# Point mutations in a nanobody designed against a HicA-family toxin

The target is an addiction module toxin of the HicA family, from an unclassified member of Candidatus Rokubacteria.

Target sequence: MTPRVPALKPQKVIRTFQNAGYILDHIEGSHYFFTHLRNPAIHFSVPHHSGEMKRSTLAKILKRAKLTLEEFLRHDP

The starting binder is a 124-residue nanobody (VHH): EVQLVESGGGLVRAGGSLRLSCAASLRNSSLVIRIVGWFRQDPGKEREFVAAIGWSGGATSYPDSVKGRFTISKDNARNAVYLQMNNLKPEDTAVYYCAVIVSGRLTRGKPYYWGQGTQVTVSS

Co-folded model of the target and the binder:
Amino acid sequence: MTPRVPALKPQKVIRTFQNAGYILDHIEGSHYFFTHLRNPAIHFSVPHHSGEMKRSTLAKILKRAKLTLEEFLRHDP
Amino acid sequence: EVQLVESGGGLVRAGGSLRLSCAASLRNSSLVIRIVGWFRQDPGKEREFVAAIGWSGGATSYPDSVKGRFTISKDNARNAVYLQMNNLKPEDTAVYYCAVIVSGRLTRGKPYYWGQGTQVTVSS
């Protein structure tokens, strides 16, 4: 069963990436920058603005993280 | 050019505490530690992220499974990182690995290193 894409606030997106093993490198302005230990060429940021993140923004971030939506949601309890 | 040595593992009863240590040796002065972390692995499974700390700014990351129970800390002068593990549970049983991301022109495409691992066993 494929889970629905929920509306996600940035803090939940950030926690989900951390649960998936992505590592917070630094914070610059409103952006949280991540990398991955086994593939540090992966670089992406998660904007931390008020309100829910657009689904198109999440999709773009997931592509840069090289992570499918299904894999991502597996780490969001 | 980076060697990582973990220590502090062992056998402890549920509810107990252990402190893991990781000492990094950098043989090239142009290498800069960026992030140090801890991972753990059960046999036959992928390594699970446990904790990480940014070397210059000290930003910490934890998954929900250990948040509130585990604390990562660093000693920049000694190139050392510590994992304080409190209120241990049997599901925390695993081999714990220290890992580091470095930067510098001499790292050439493999800017990460792993230690040998240290066994943590939590009995009920």

The site on the target comprises helical residues R15, Q18 and N19, strand residues I23, L24, D25 and T35, and loop residues G21, Y22, H36, L37, R38, P40 and P77. Numbering runs sequentially along each chain and follows no antibody scheme.

Each round mutates the best nanobody so far, called the baseline, and compares the variant with it. All structures and outcomes described here are model predictions, and none has been checked by experiment.

## Round 1: R34->K

Binder R34, in CDR1, becomes lysine, keeping its positive charge. The starting design cannot be placed reliably on the target, so the arginine's partners are unknown. Taken alone, the R34->K variant is predicted to bind less tightly than the baseline. Its placement is also uncertain, leaving no contacts to explain the difference, and arginine stays.

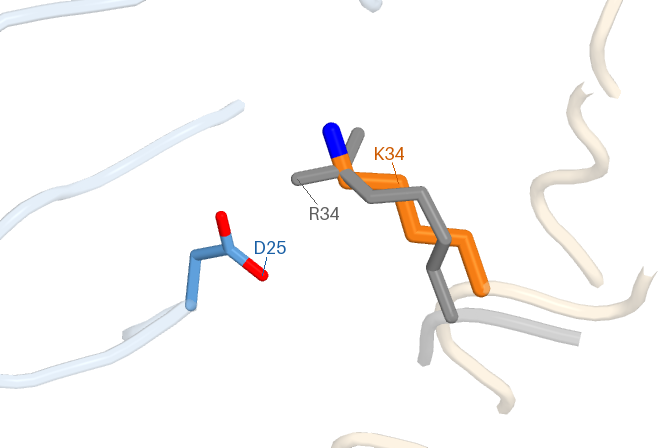
R34->K beside target D25, with the old side chain in gray, the new one in orange and the target residue in blue. The close-ups each come from a single predicted structure, whose polar contacts are dashed; a bond that most other predictions lack is treated as absent in the text.

## Round 2: R34->Y

The same arginine, still without assignable contacts, is exchanged for a neutral aromatic side chain. R34->Y is a predicted loss for binding. No dependable binding mode emerges, so the structural cause remains open, and the starting design is still the baseline.

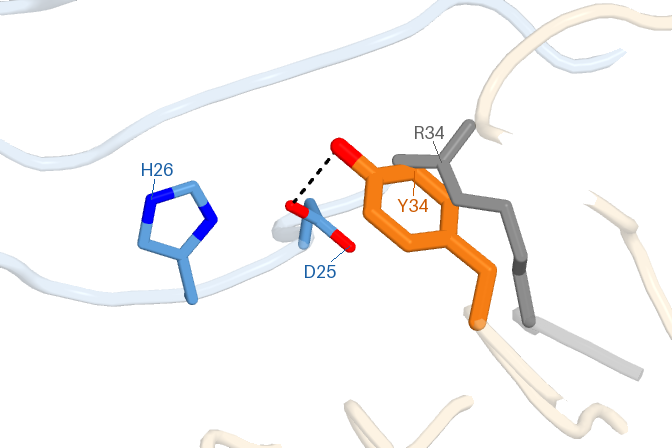
R34->Y with target D25 and H26.

## Round 3: I101->L

Binder I101, in CDR3, likewise has no defined partners and becomes its isomer leucine. Modeling suggests that, upon I101->L, the binder gains affinity for the target. The complex now adopts a well-defined arrangement, with L101 against target P40. Moving the branch point away from the backbone may help the side chain fit beside this loop. The mutation is carried forward.

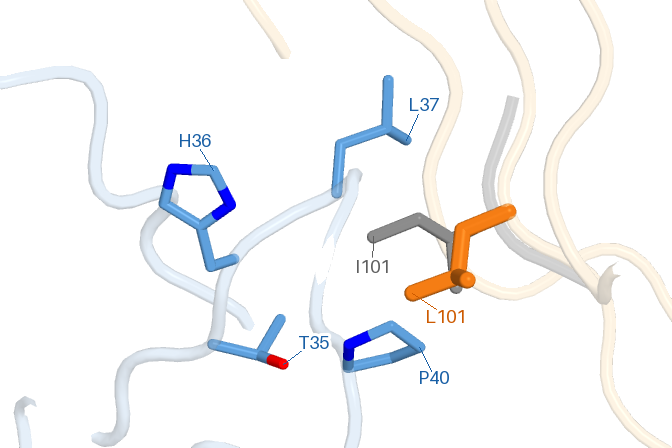
I101->L with target T35, H36, L37 and P40.

## Round 4: Y112->D

Binder Y112, in CDR3, rests against target L37 and R38 and is changed to aspartate. This variant is expected to bind less tightly than the baseline, and its position on the target becomes uncertain. Although aspartate could in principle pair with target R38, a broad ring probably serves better by covering the leucine and the arginine's aliphatic stem. Tyrosine is retained.

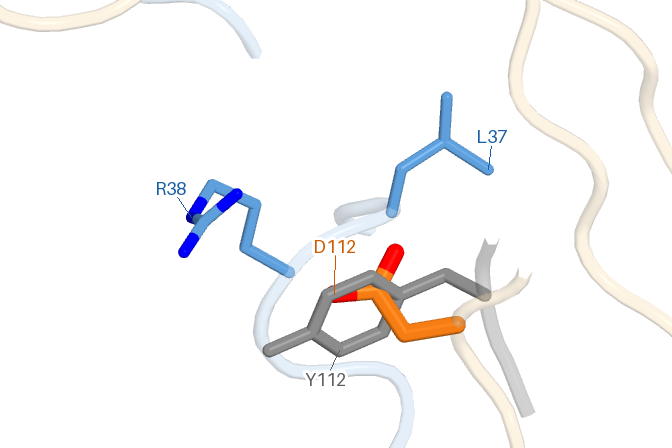
Y112->D with target L37 and R38.

## Round 5: S61->R

Binder S61, in CDR2, contacts target Q18 and hydrogen-bonds to the backbone of target L24. Its replacement by arginine is a large computed loss for binding. The variant has no reliable docking geometry. A serine this close to the target backbone probably leaves little room for a long, charged side chain, and the mutation is discarded.

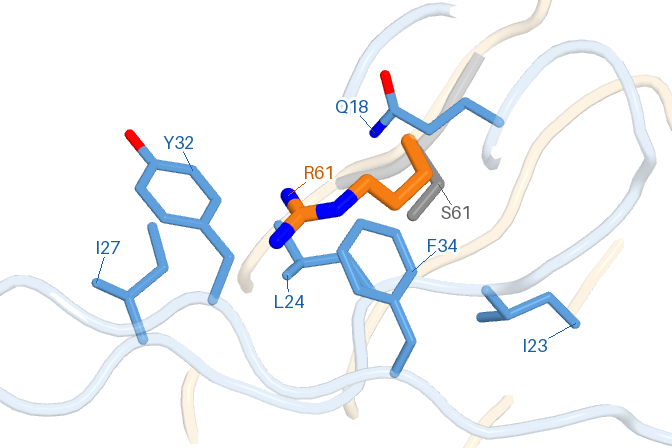
S61->R overlaid on the earlier design's pose, with target Q18, I23, L24, I27, Y32 and F34.

## Round 6: L101->E

Binder L101, which lies against target P40, becomes glutamate. Modeling suggests that, upon L101->E, the binder loses a great deal of affinity. New contacts cannot be assigned with confidence. One plausible cause is the cost of stripping water from a carboxylate in a partly nonpolar setting. Leucine remains in the baseline.

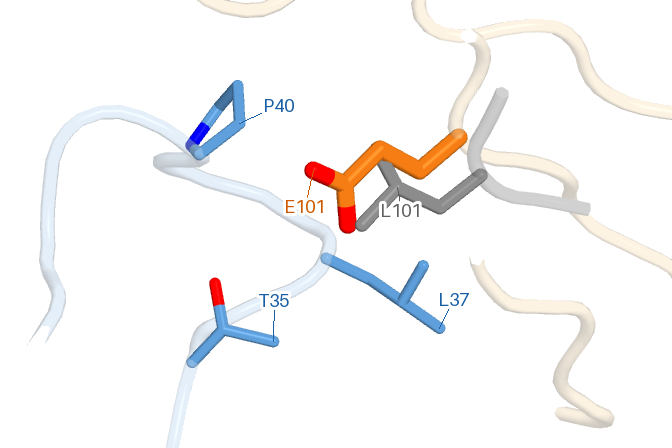
L101->E with target T35, L37 and P40.

## Round 7: G54->A

Binder G54, in CDR2, only grazes target D25, and mutation to alanine adds a methyl group. Taken alone, the G54->A variant is predicted to bind more tightly than the baseline. A54 now sits against target D25, while binder I35 gives up its contact with that residue. The methyl may fill a small gap or stiffen the loop. This mutation joins L101 in the baseline.

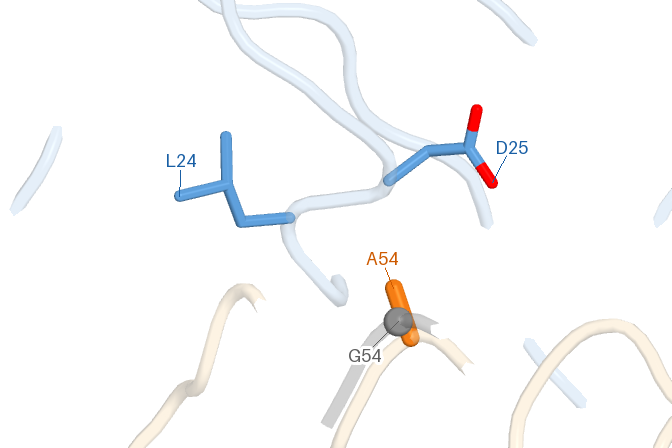
G54->A with target L24 and D25.

## Round 8: P111->K

Binder P111, in CDR3, makes marginal contact with target P40 and becomes lysine. P111->K is a modeled loss for binding. The lysine finds no lasting partner. Elsewhere, binder S61 meets target I23 and binder K110 meets target P40, but binder W114 leaves target L37. These shifts suggest that proline helps set the shape of CDR3, and it is kept.

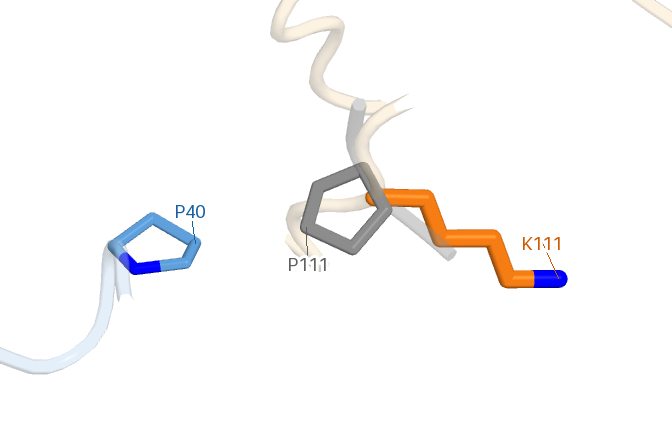
P111->K with target P40.

## Round 9: K110->S

Binder K110, in CDR3, has no persistent contact with the target and is shortened to serine. Modeling suggests that affinity falls sharply upon K110->S. Serine does not engage the target either, and binder W114 loses its contact with target L37. The effect may be indirect, but the contacts do not explain its size. Lysine stays.

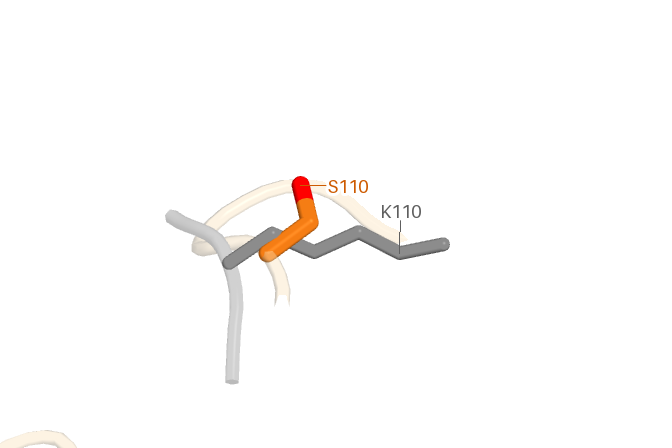
K110->S, with no target residue near enough to be drawn.

## Round 10: I35->V

Binder I35, in CDR1, packs against target I23 and is trimmed by one carbon to valine. The I35->V variant is expected to bind far less tightly than the baseline. It no longer settles into a clear orientation, which suggests that this hydrophobic contact needs the full reach of isoleucine. The mutation is dropped.

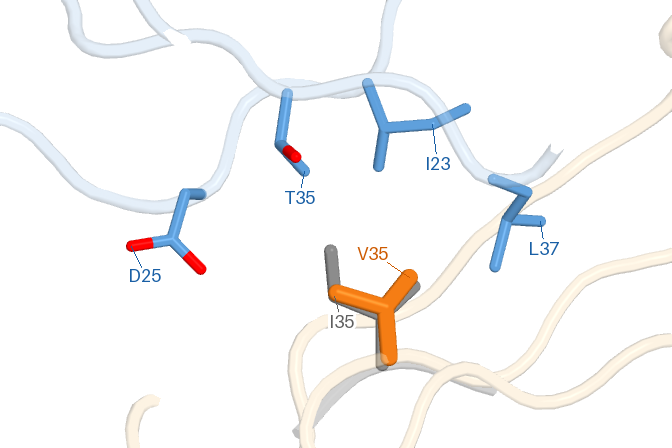
I35->V with target I23, D25, T35 and L37.

## Round 11: L101->V

Binder L101, in contact with target P40, is replaced by the shorter valine. L101->V is a large predicted loss for binding. V101 touches target L37 instead, and binder Y112 picks up target P40. Valine branches at the beta carbon, as the original isoleucine does, so shape and reach appear to matter more here than hydrophobicity alone. The baseline is unchanged.

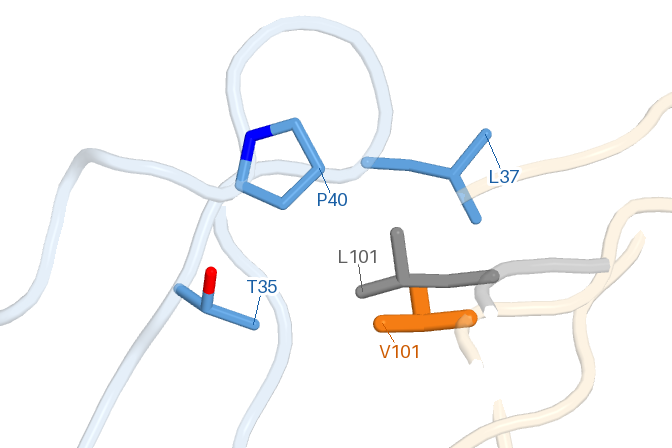
L101->V with target T35, L37 and P40.

## Round 12: S61->P

Proline replaces binder S61, which touches target Q18 and hydrogen-bonds to the backbone of target L24. Modeling suggests that, upon S61->P, the binder loses much of its affinity. The resulting complex is poorly defined. Proline cannot donate a hydrogen bond and constrains the backbone. Together with the arginine result, this points to a need for a small hydrogen-bonding residue, and serine is retained.

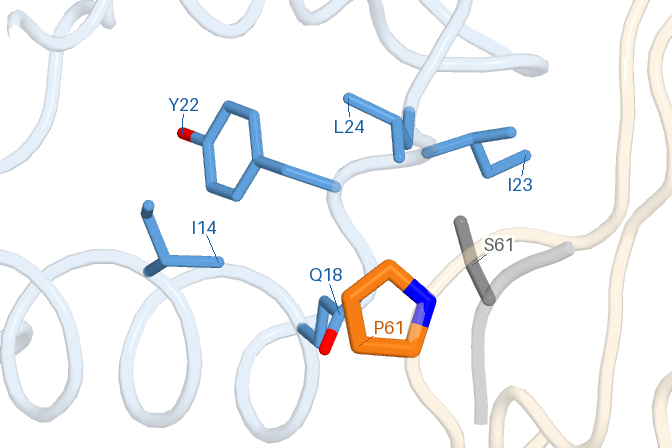
S61->P overlaid on the earlier design's pose, with target I14, Q18, Y22, I23 and L24.

## Round 13: R34->I

In the current baseline, binder R34 forms a salt bridge with target D25, and here it becomes isoleucine. Taken alone, this variant is predicted to bind far less tightly. It cannot be positioned with confidence, plausibly because the charge pair is gone. Lysine and tyrosine also fare worse in the starting design, so arginine's length and guanidinium group may matter along with its charge. R34 is kept.

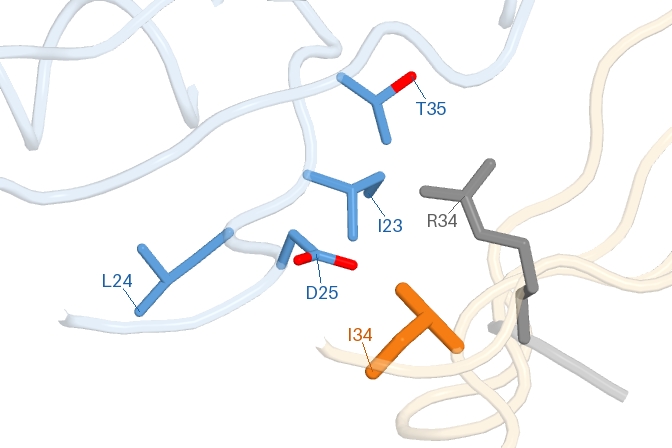
R34->I with target I23, L24, D25 and T35.

## Round 14: P111->Q

Binder P111, at the edge of contact with target P40, becomes glutamine. P111->Q is a large computed loss for binding. Glutamine makes no stable contact, binder K110 and Y112 both meet target P40, and binder W114 parts from target L37. As with lysine, the likely cost is the loss of proline's backbone constraint, although the contacts do not show why glutamine fares worse. Proline stays.

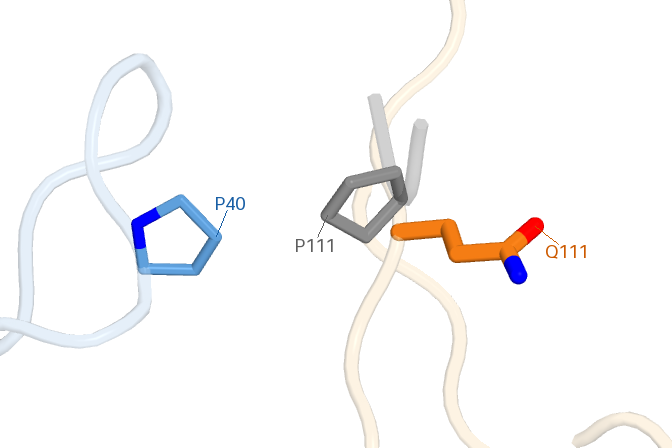
P111->Q with target P40.

## Round 15: T60->A

Binder T60, in CDR2, lightly brushes target Q18 and L24 and is reduced to alanine. Modeling suggests a steep drop in affinity upon T60->A, with no trustworthy binding mode remaining. Such faint contacts do not account for the result, though threonine might support the local conformation that presents binder S61. The mutation is not adopted.

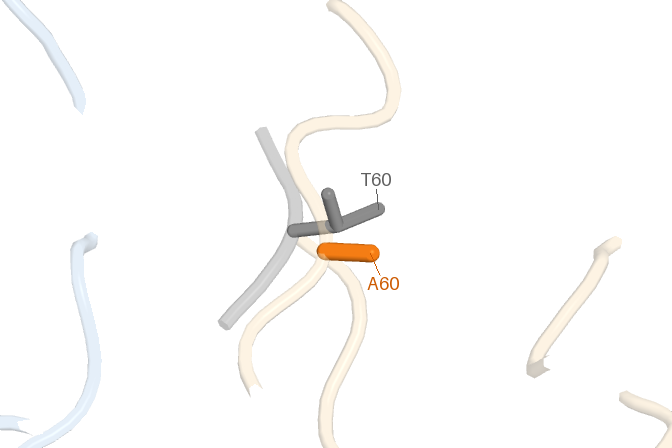
T60->A, with no target residue within drawing distance.

## Round 16: L101->Q

Binder L101, still against target P40, becomes the polar but neutral glutamine. Taken alone, the L101->Q variant is predicted to bind more tightly than the baseline. Q101 hydrogen-bonds to the backbone of target H36 and L37. Binder I35 gains contact with target L37 and binder K110 with target P40, while binder F39 and W114 both release target L37.

Glutamine's amide can donate hydrogen bonds, which the similarly sized, charged glutamate cannot, and this may explain their opposite outcomes. The gain also implies that losing the contact between binder W114 and target L37 need not be harmful in itself. Q101 is carried forward.

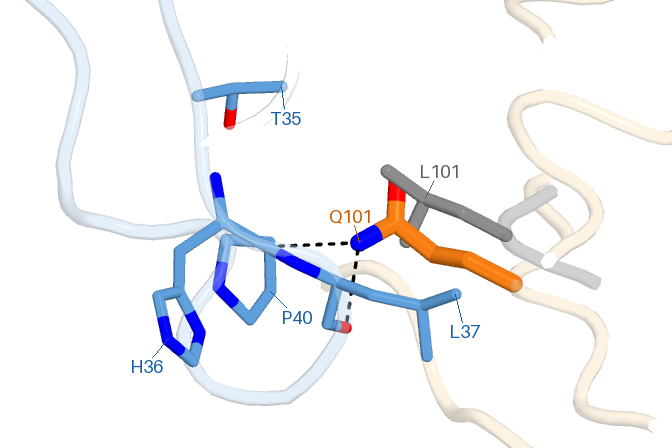
L101->Q with target T35, H36, L37 and P40.

## Round 17: I35->E

Binder I35, now touching both target I23 and L37, becomes glutamate. I35->E is a large predicted loss for binding. The variant lacks a convincing placement, probably because a charged group is poorly tolerated against these hydrophobic side chains. Isoleucine is retained.

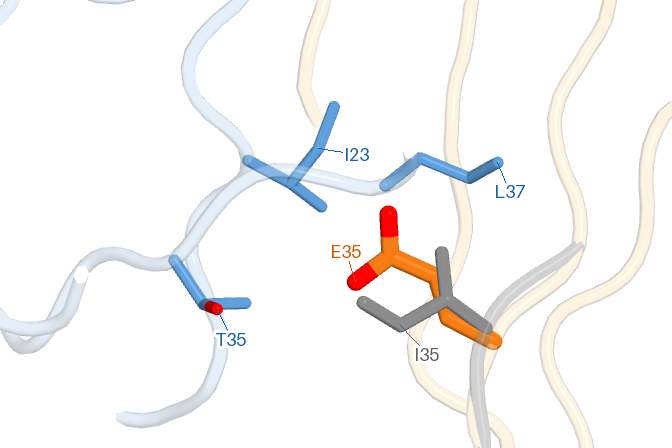
I35->E overlaid on the earlier design's pose, with target I23, T35 and L37.

## Final design: G54->A + I101->Q

The best design overall carries G54->A + I101->Q, the latter reached by way of leucine. It is predicted to bind far better than the starting nanobody, and its interface is modeled with confidence.

Final sequence: EVQLVESGGGLVRAGGSLRLSCAASLRNSSLVIRIVGWFRQDPGKEREFVAAIAWSGGATSYPDSVKGRFTISKDNARNAVYLQMNNLKPEDTAVYYCAVQVSGRLTRGKPYYWGQGTQVTVSS

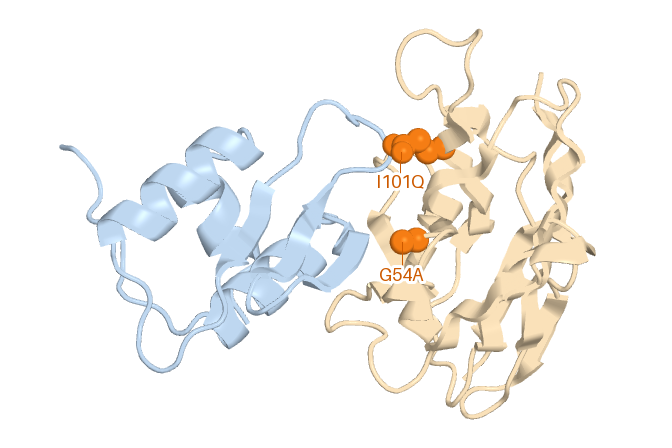
The whole final complex, with the target in pale blue, the binder in pale orange and the side chains that differ from the start as orange spheres.

## What this target wants from a binder

Along the target strand from I23 to D25, the predictions favor a close fit with specific polar partners. On the binder, this means arginine at 34, which pairs with target D25 in an intermediate baseline, alanine at 54 against that same aspartate, and serine at 61 to bond with the backbone of target L24. Binder position 35 favors a hydrophobic side chain with isoleucine's reach, spanning target I23 and L37.

At the target loop from H36 to P40, the predictions favor an uncharged residue without beta branching at binder position 101, preferably glutamine for its hydrogen bonds to the target backbone. They also favor aromatic binder Y112 over target L37 and R38. Binder T60, K110 and P111 appear worth keeping despite having little direct contact when tested, and K110 reaches target P40 in the final model.

Other binder residues complete the modeled interface, although no round probes their preferences. F49 lies against target G21 and I23, A52 against target I23, A59 against target L24, A99 against target L37, and W114 against target R38. Binder D64 forms a salt bridge with target R15 and hydrogen-bonds to target N19.

The predictions disfavor acidic side chains at binder positions 35, 101 and 112, shortening to valine at 35 or 101, arginine or proline at 61, and every tested replacement of R34 or P111.